# Tuning a minibinder against a helix-turn-helix regulator

The starting design is a 90-residue minibinder that rests against its target mainly through its first and fourth helices. The target is a helix-turn-helix transcriptional regulator from Oscillibacter, possibly just one domain of it.

Target sequence: MSAFSENLKTCRKRLHESQEVVAVHCGMSSMSYRRYESGEREPPLRKLCILADYYGVTLDQLAGRDPLPFGEDE

Starting binder: MKVTERDRELFRKAVKDALEDLKKYYSKEELERVYRFFLEYEDEVIRFMKEESMLKFRDLAKEYGGSFGIDDDVAGDVYDVASDLFLANQ

In silico complex, binder last:
């Protein structure tokens, strides 16, 4: 599992939202989003930007180049 | 918005690739019905992909998908995968 996949899960759990809810808000199918979190598939750049905007993080934070802004949870 | 013959070629490839990607989750019969639905509304679905509107696709599937015996969630999954592939190859 990549840092990106782990960071998606961390961001979503911080919002206390299901994968279905995030998928709806971001205009994706639930299966697509689930597969991004599992590492089975990576999103195109367009969807990566949508997810970063939704979670209120930078692309560098989401991709694992910078730490997430949530502190202790690394 | 004008749909070109190149758009249709890319679309058909993207849809077929999406069906192959999802066949471990859905039956052959289910995916074949979705394929027929996509072909029936080919130019409309292409326009929705170019507009990046999952919502318009879901509205189409809800209104007309019943006559094809499709499940809206299955159709949405195929649309989302196919849309990524279509847009990547434009």
């Amino acid at each position: 599992m990549s840092a990106f996949s782990e960071n998606l899960k961390t961001c979503r759990k911080r919002l206390h939202e299901s994968q279905e809810v995030v998928a709806v808000h971001c205009g994706m199918s639930s299966m697509s989003y689930r597969r991004y979190e599992s590492g089975e598939r990576e999103p195109p750049l367009r969807k990566l930007c949508i997810l970063a905007d939704y979670y209120g993080v930078t692309l560098d934070q989401l991709a694992g180049r910078d730490p997430l802004p949530f502190g202790e949870d690394e | 918005m004008k749909v070109t013959e190149r758009d249709r070629e890319l679309f058909r490839k993207a849809v077929k690739d999406a069906l192959e990607d999802l066949k471990k989750y859905y039956s052959k019969e289910e995916l074949e019905r979705v394929y027929r639905f996509f072909l029936e509304y080919e130019d409309e679905v292409i326009r929705f992909m170019k507009e990046e509107s999952m919502l318009k696709f879901r509205d189409l599937a809800k209104e007309y998908g019943g006559s094809f015996g499709i499940d809206d969630d299955v159709a949405g999954d195929v649309y989302d995968v196919a849309s990524d592939l279509f847009l990547a190859n434009q």

On the binder's fourth helix, D77, D80 and D84 face a stretch of target surface running from S29 and M31 to R46 and K47. On its first helix, D21, K24 and Y25 meet target M31, R35, E40 and R41. However plausible they look, all structures and binding effects here are computed, not measured.

Each mutant is made from, and compared with, the parent sequence, meaning the best binder so far.

## 1. D77T

Binder D77, on helix 4, hydrogen-bonds to target S29 and lies against M31. Can threonine do the same job?

Result: The mutation is predicted to impair binding. T77 keeps both contacts, so the cost may lie in losing a negative charge or in placing a branched side chain in a helix.

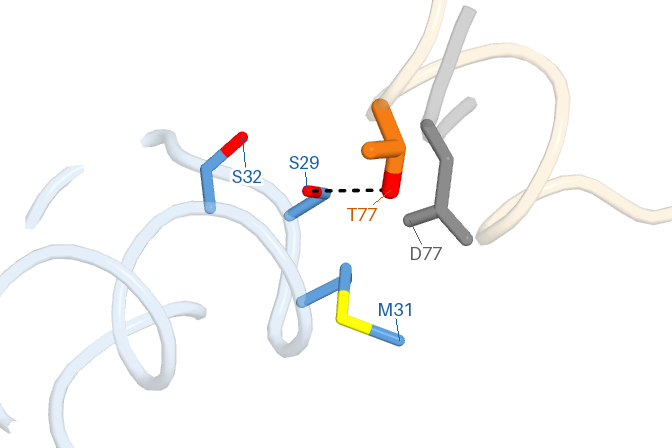
D77T beside target S29, M31 and S32, with the old side chain gray, the new one orange and target residues blue. Throughout, dashed lines are the polar contacts of just the one model drawn; the text counts only contacts that most of the models share.

## 2. E42A

Binder E42, on helix 2, has no lasting contact with the target. What happens when it is trimmed to alanine?

Result: Predicted binding is essentially unchanged, and the mutation is not kept. A42 makes no steady contact either, as fits a position outside the interface.

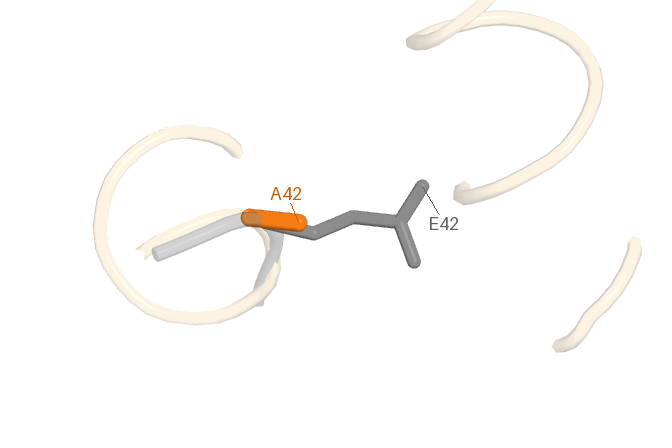
E42A, with no target residue near enough to draw.

## 3. D80Q

Binder D80, on helix 4, hydrogen-bonds to target S29, including its backbone, and to S32, and forms a salt bridge with K47. How does glutamine fare here?

Result: It is predicted to impair binding severely. The mutant cannot be placed reliably on the target. A longer, neutral side chain probably fits this polar network poorly.

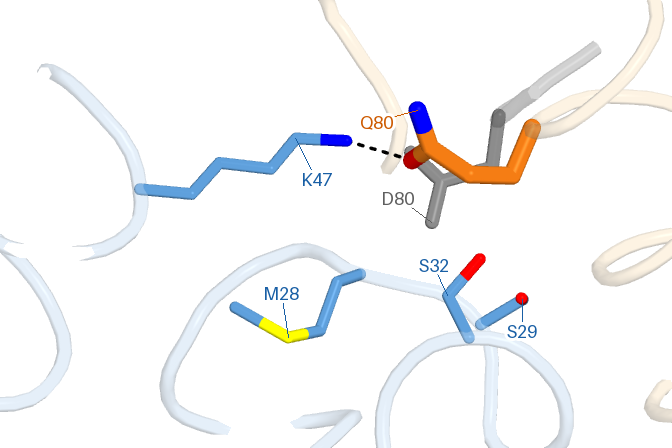
D80Q with target M28, S29, S32 and K47.

## 4. D77I

Binder D77 touches both the polar S29 and the nonpolar M31 of the target. Would hydrophobic isoleucine suit this mixed setting?

Result: D77I is predicted to impair binding greatly, and no dependable complex emerges. Unlike threonine, isoleucine has no side-chain group to hydrogen-bond with target S29, which may explain the heavier penalty.

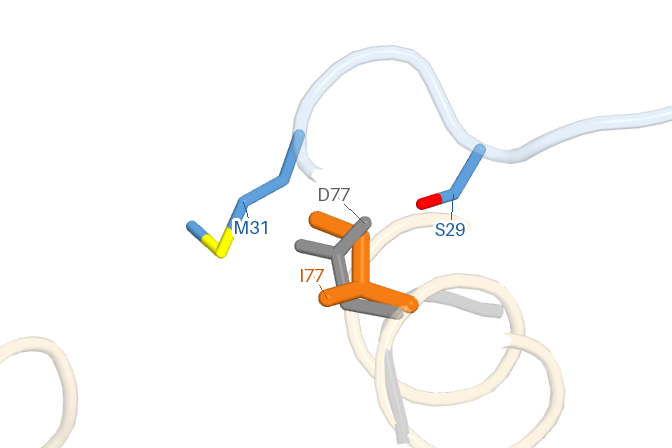
D77I overlaid on the parent's pose, near target S29 and M31.

## 5. L22Q

Binder L22, on helix 1, only grazes target M31 and R35. What does a polar glutamine do in its place?

Result: The change is predicted to impair binding sharply, leaving the binder's placement uncertain. Such light contacts do not explain so large an effect. Leucine may instead support the binder's own fold.

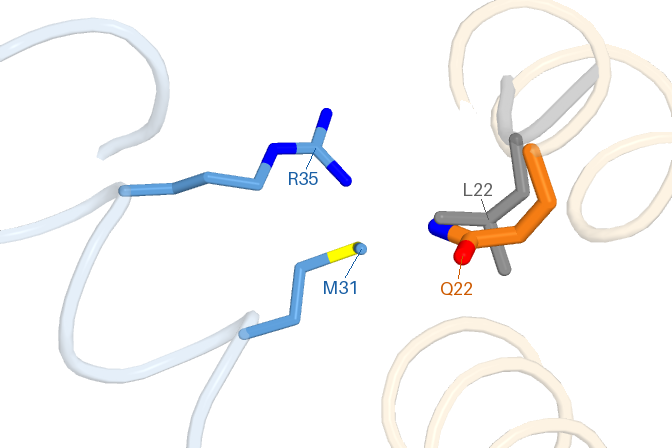
L22Q superimposed on the parent's pose, with target M31 and R35.

## 6. M54Y

Binder M54, on helix 3, rests against M28 in a target loop. How is a tyrosine ring received there?

Result: Tyrosine is predicted to impair binding, although it touches target G27 and S29 as well as M28. Elsewhere, binder D21 and K24 lose their salt bridges to target R35 and E40, respectively. Binder Y25 shifts from target M31 to R35, and binder D77 pairs with that arginine. These mixed changes give no clear cause, but the rigid ring seems to offer no advantage over flexible methionine.

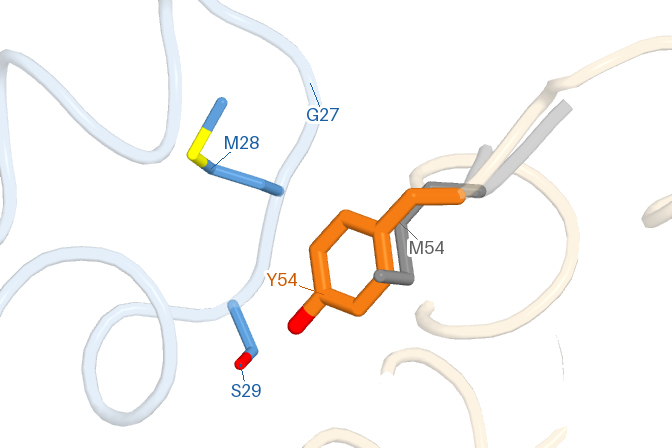
M54Y next to target G27, M28 and S29.

## 7. L22P

Binder L22 sits at the fringe of target M31 and R35. What follows if it becomes proline?

Result: Proline is predicted to impair binding severely, with no trustworthy bound arrangement. It lacks the backbone hydrogen-bond donor that a helix relies on, so it may distort helix 1 besides removing leucine's bulk.

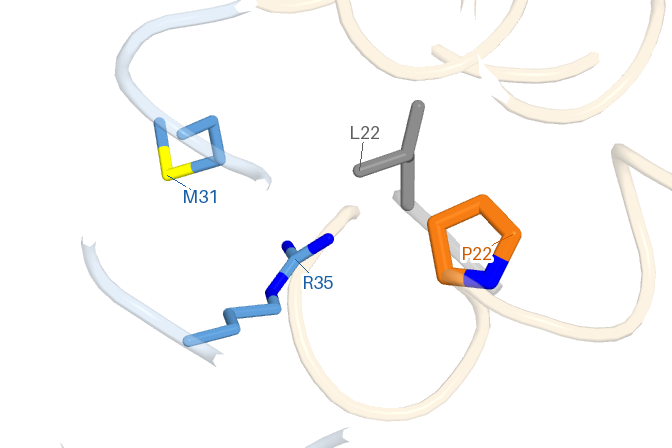
L22P with target M31 and R35.

## 8. D84F

Binder D84, on helix 4, lies against target P44 and K47 and forms salt bridges with R46 and K47. Can phenylalanine take over this site?

Result: This mutation is predicted to impair binding greatly, and the binder finds no well-defined position. The likely reason is that a bulky, uncharged ring cannot complement the target's positive side chains.

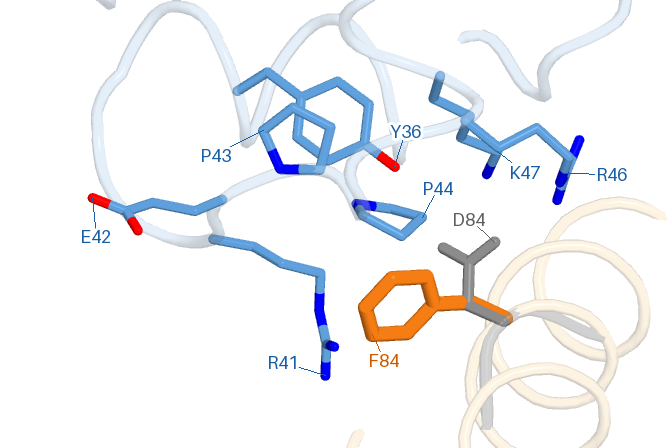
D84F overlaid on the parent's pose, among target Y36, R41, P44, R46 and K47.

## 9. L22A

Binder L22 makes only glancing contact with target M31 and R35. How does the small, helix-friendly alanine compare?

Result: L22A is predicted to impair binding strongly. A22 has no steady target contact, and the surrounding contacts rearrange much as in M54Y. Since alanine suits helices, the results at this position together suggest that leucine's hydrophobic bulk matters, perhaps for holding helix 1 in place.

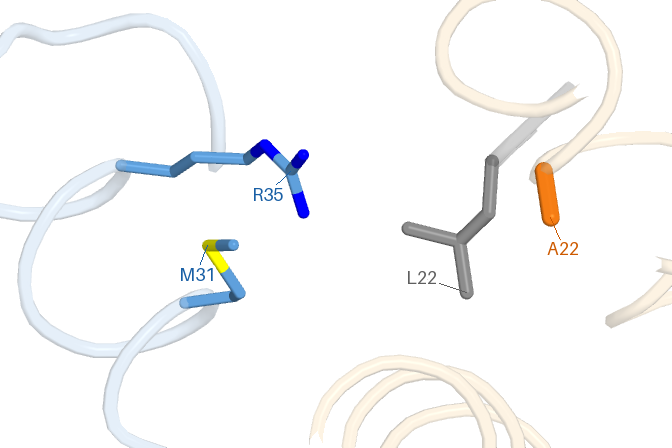
L22A near target M31 and R35.

## 10. D80E

Binder D80 links target S29, S32 and K47. What is the effect of glutamate, which has the same charge and one more methylene group?

Result: Glutamate is predicted to impair binding severely, and no reliable complex is found. Charge alone is apparently not enough. Both glutamate and glutamine may be too long for the hydrogen-bond geometry that aspartate achieves.

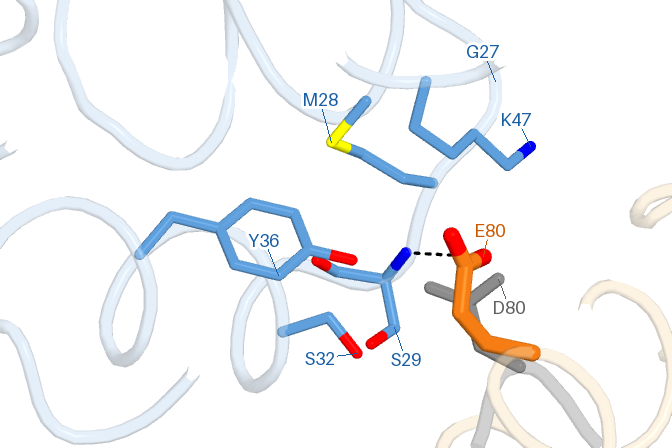
D80E among target G27, M28, S29, S32, Y36 and K47.

## 11. D73L

Binder D73, on helix 4, makes no lasting target contact. What happens when leucine replaces it?

Result: D73L is predicted to improve binding, and this mutant becomes the parent sequence. L73 settles against target M31, and binder M54 gains contact with target S29. Binder Y25 and D77 engage target R35, while binder D21, K24 and Y25 let go of target R35, E40 and M31, respectively.

The same rearrangement accompanies the unfavorable M54Y and L22A, so the gain more likely comes from leucine covering the target's nonpolar methionine.

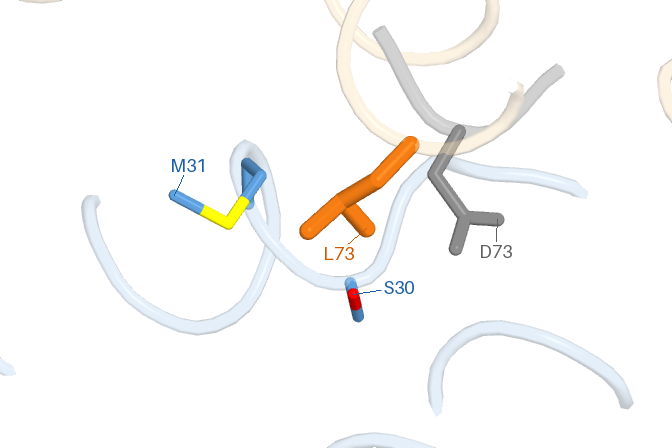
D73L beside target S30 and M31.

## 12. D77E

In the new parent sequence, binder D77 touches target M31 and forms a salt bridge with R35. How does glutamate's longer reach play out?

Result: The extra length is predicted to impair binding. E77 keeps those contacts and also lies along target R35, to which binder Y26 now hydrogen-bonds. However, binder Y25 loses its hydrogen bond to target E40, and binder L87 loses contact with target R46. Making room for glutamate may unsettle the wider interface.

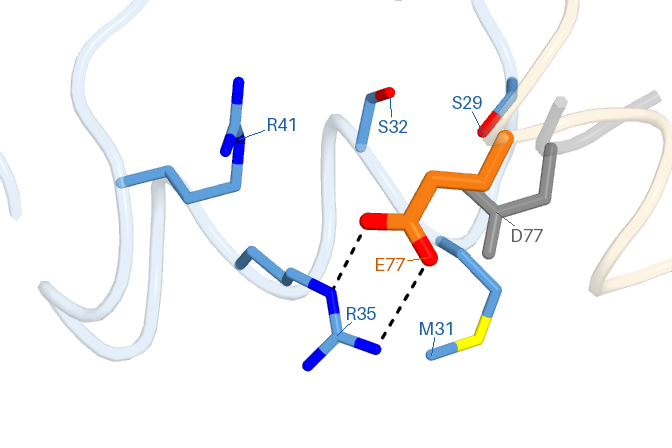
D77E with target S29, M31, S32, R35 and R41.

## 13. M54F

Binder M54 now lies across target G27, M28 and S29. Would phenylalanine suit this loop?

Result: M54F is predicted to impair binding. F54 touches the same residues, while target R46 gains packing from binder E52 and loses it from binder L87. The contacts offer no clear explanation.

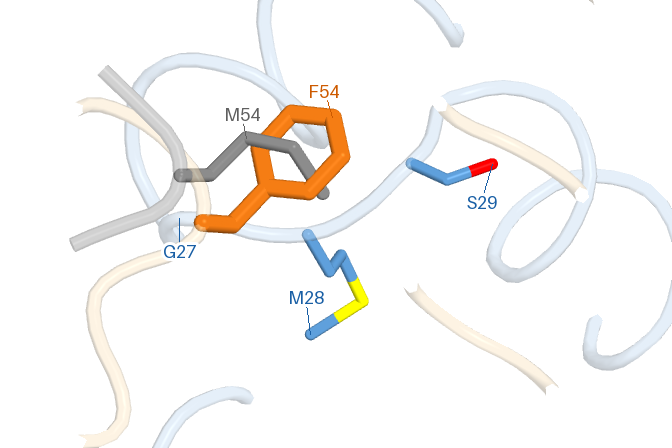
M54F against target G27, M28 and S29.

## 14. D84M

Binder D84 sits by target P44 and pairs with R46 and K47. What does a flexible, nonpolar methionine do here?

Result: Methionine is predicted to impair binding greatly, and the mutant has no convincing docked position. With a ring and a flexible chain faring alike, the missing negative charge is the likeliest common cause.

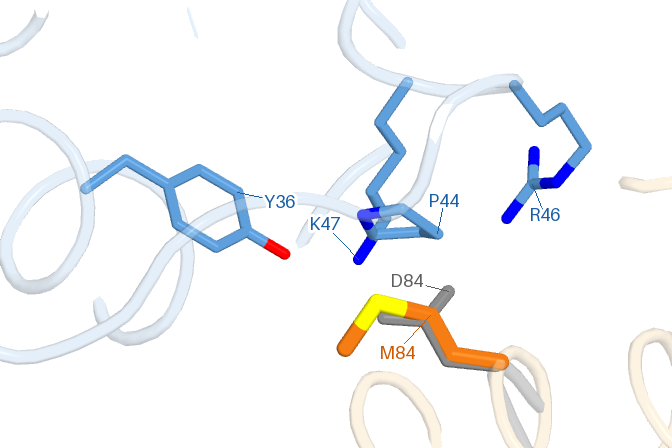
D84M superimposed on the parent's pose, with target Y36, P44, R46 and K47.

## 15. S67E

Binder S67, on helix 3, has no steady partner on the target. Does adding a negative charge here matter?

Result: Predicted binding stays about the same, so the parent sequence keeps serine. E67 finds no partner either, suggesting that an acid is useful only where it can reach the target.

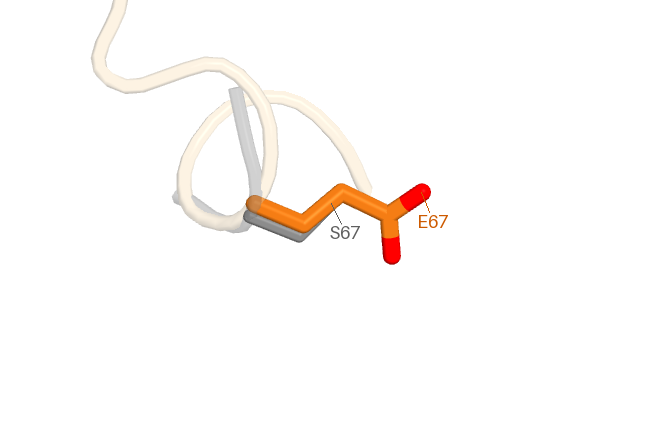
S67E, with no target residue close enough to show.

## 16. L73Y

Binder L73 leans on target M31. How does the larger, aromatic tyrosine compare?

Result: The swap is predicted to impair binding strongly. Y73 holds no steady target contact, although binder D77 regains a hydrogen bond to target S29. The ring probably cannot nestle against the methionine as leucine does.

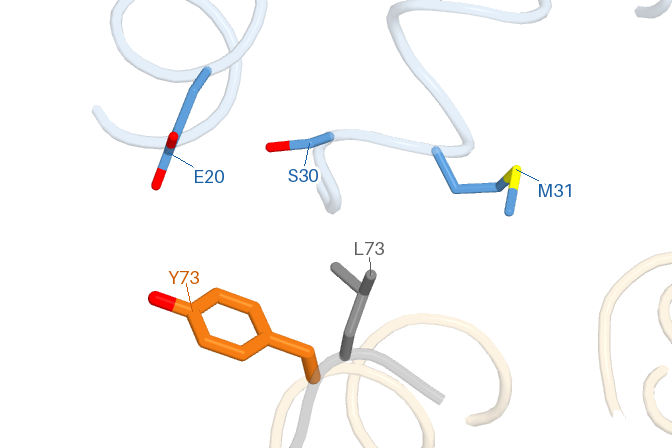
L73Y near target E20, S30 and M31.

## 17. E52D

Binder E52, in a loop, forms a salt bridge with target R46. What happens when it is shortened to aspartate?

Result: The shorter acid is predicted to improve binding, and E52D joins D73L in the parent sequence. D52 keeps the salt bridge and also rests against target R46, so it may hold the arginine more snugly, with less flexibility to give up.

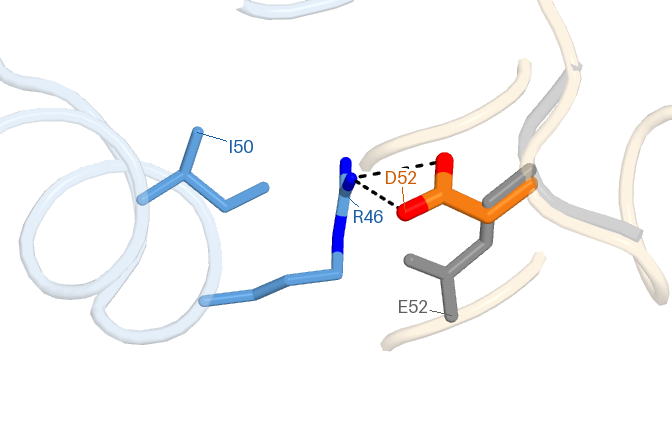
E52D beside target R46 and I50.

## 18. M54F

Binder M54 still covers target G27, M28 and S29, but now has binder D52 nearby. How does phenylalanine fare in this background?

Result: Predicted binding is little changed, and methionine stays. F54 covers the same loop, while binder D80 loses a hydrogen bond to target S29. The contrast with mutant 13 suggests that a mutation's cost can depend on its neighbors.

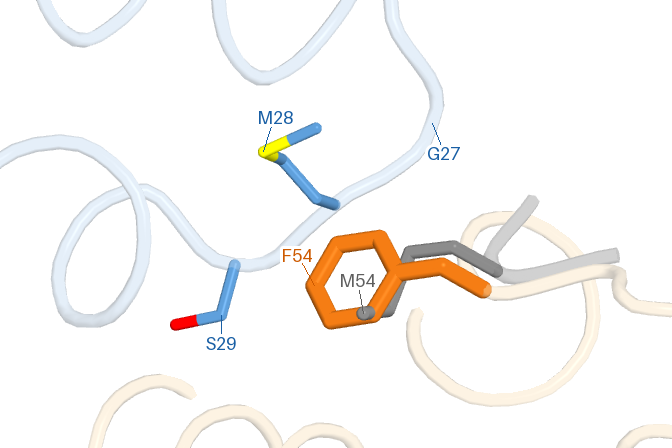
M54F in the E52D background, with target G27, M28 and S29.

## The final design and what the target wants

The best design is E52D/D73L, which is predicted to improve binding greatly over the start and has a confidently modelled interface.

Final binder: MKVTERDRELFRKAVKDALEDLKKYYSKEELERVYRFFLEYEDEVIRFMKEDSMLKFRDLAKEYGGSFGIDDLVAGDVYDVASDLFLANQ

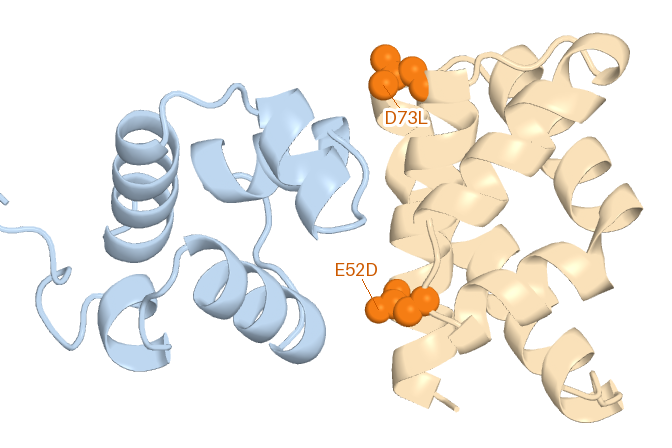
The final complex, with the target pale blue, the binder pale orange and the E52D/D73L side chains as orange spheres.

The predictions favor short acidic side chains at precise positions. Binder D80 appears central, joining target S29, S32 and K47, while binder D84 pairs with target R46 and K47. Binder D52 also engages target R46, and binder D77 engages target R35. Aspartate is preferred to glutamate at binder positions 52, 77 and 80, so length counts as well as charge.

Around these acids, the predictions favor nonaromatic hydrophobic side chains at binder positions 73 and 54: leucine against target M31, and methionine across target G27, M28 and S29. On helix 1, binder D21 pairs with target R41, and binder Y25 meets target R35 and E40. Binder L22 is best retained, even though it hardly meets the target.

The binder changes to avoid, by these predictions, are lengthening D80, replacing the acids at 77 or 84 with uncharged residues, giving up leucine at 22, and placing tyrosine at 73. Aromatic rings at 54 are neutral at best, and the mutations tried away from the interface, at 42 and 67, make little difference.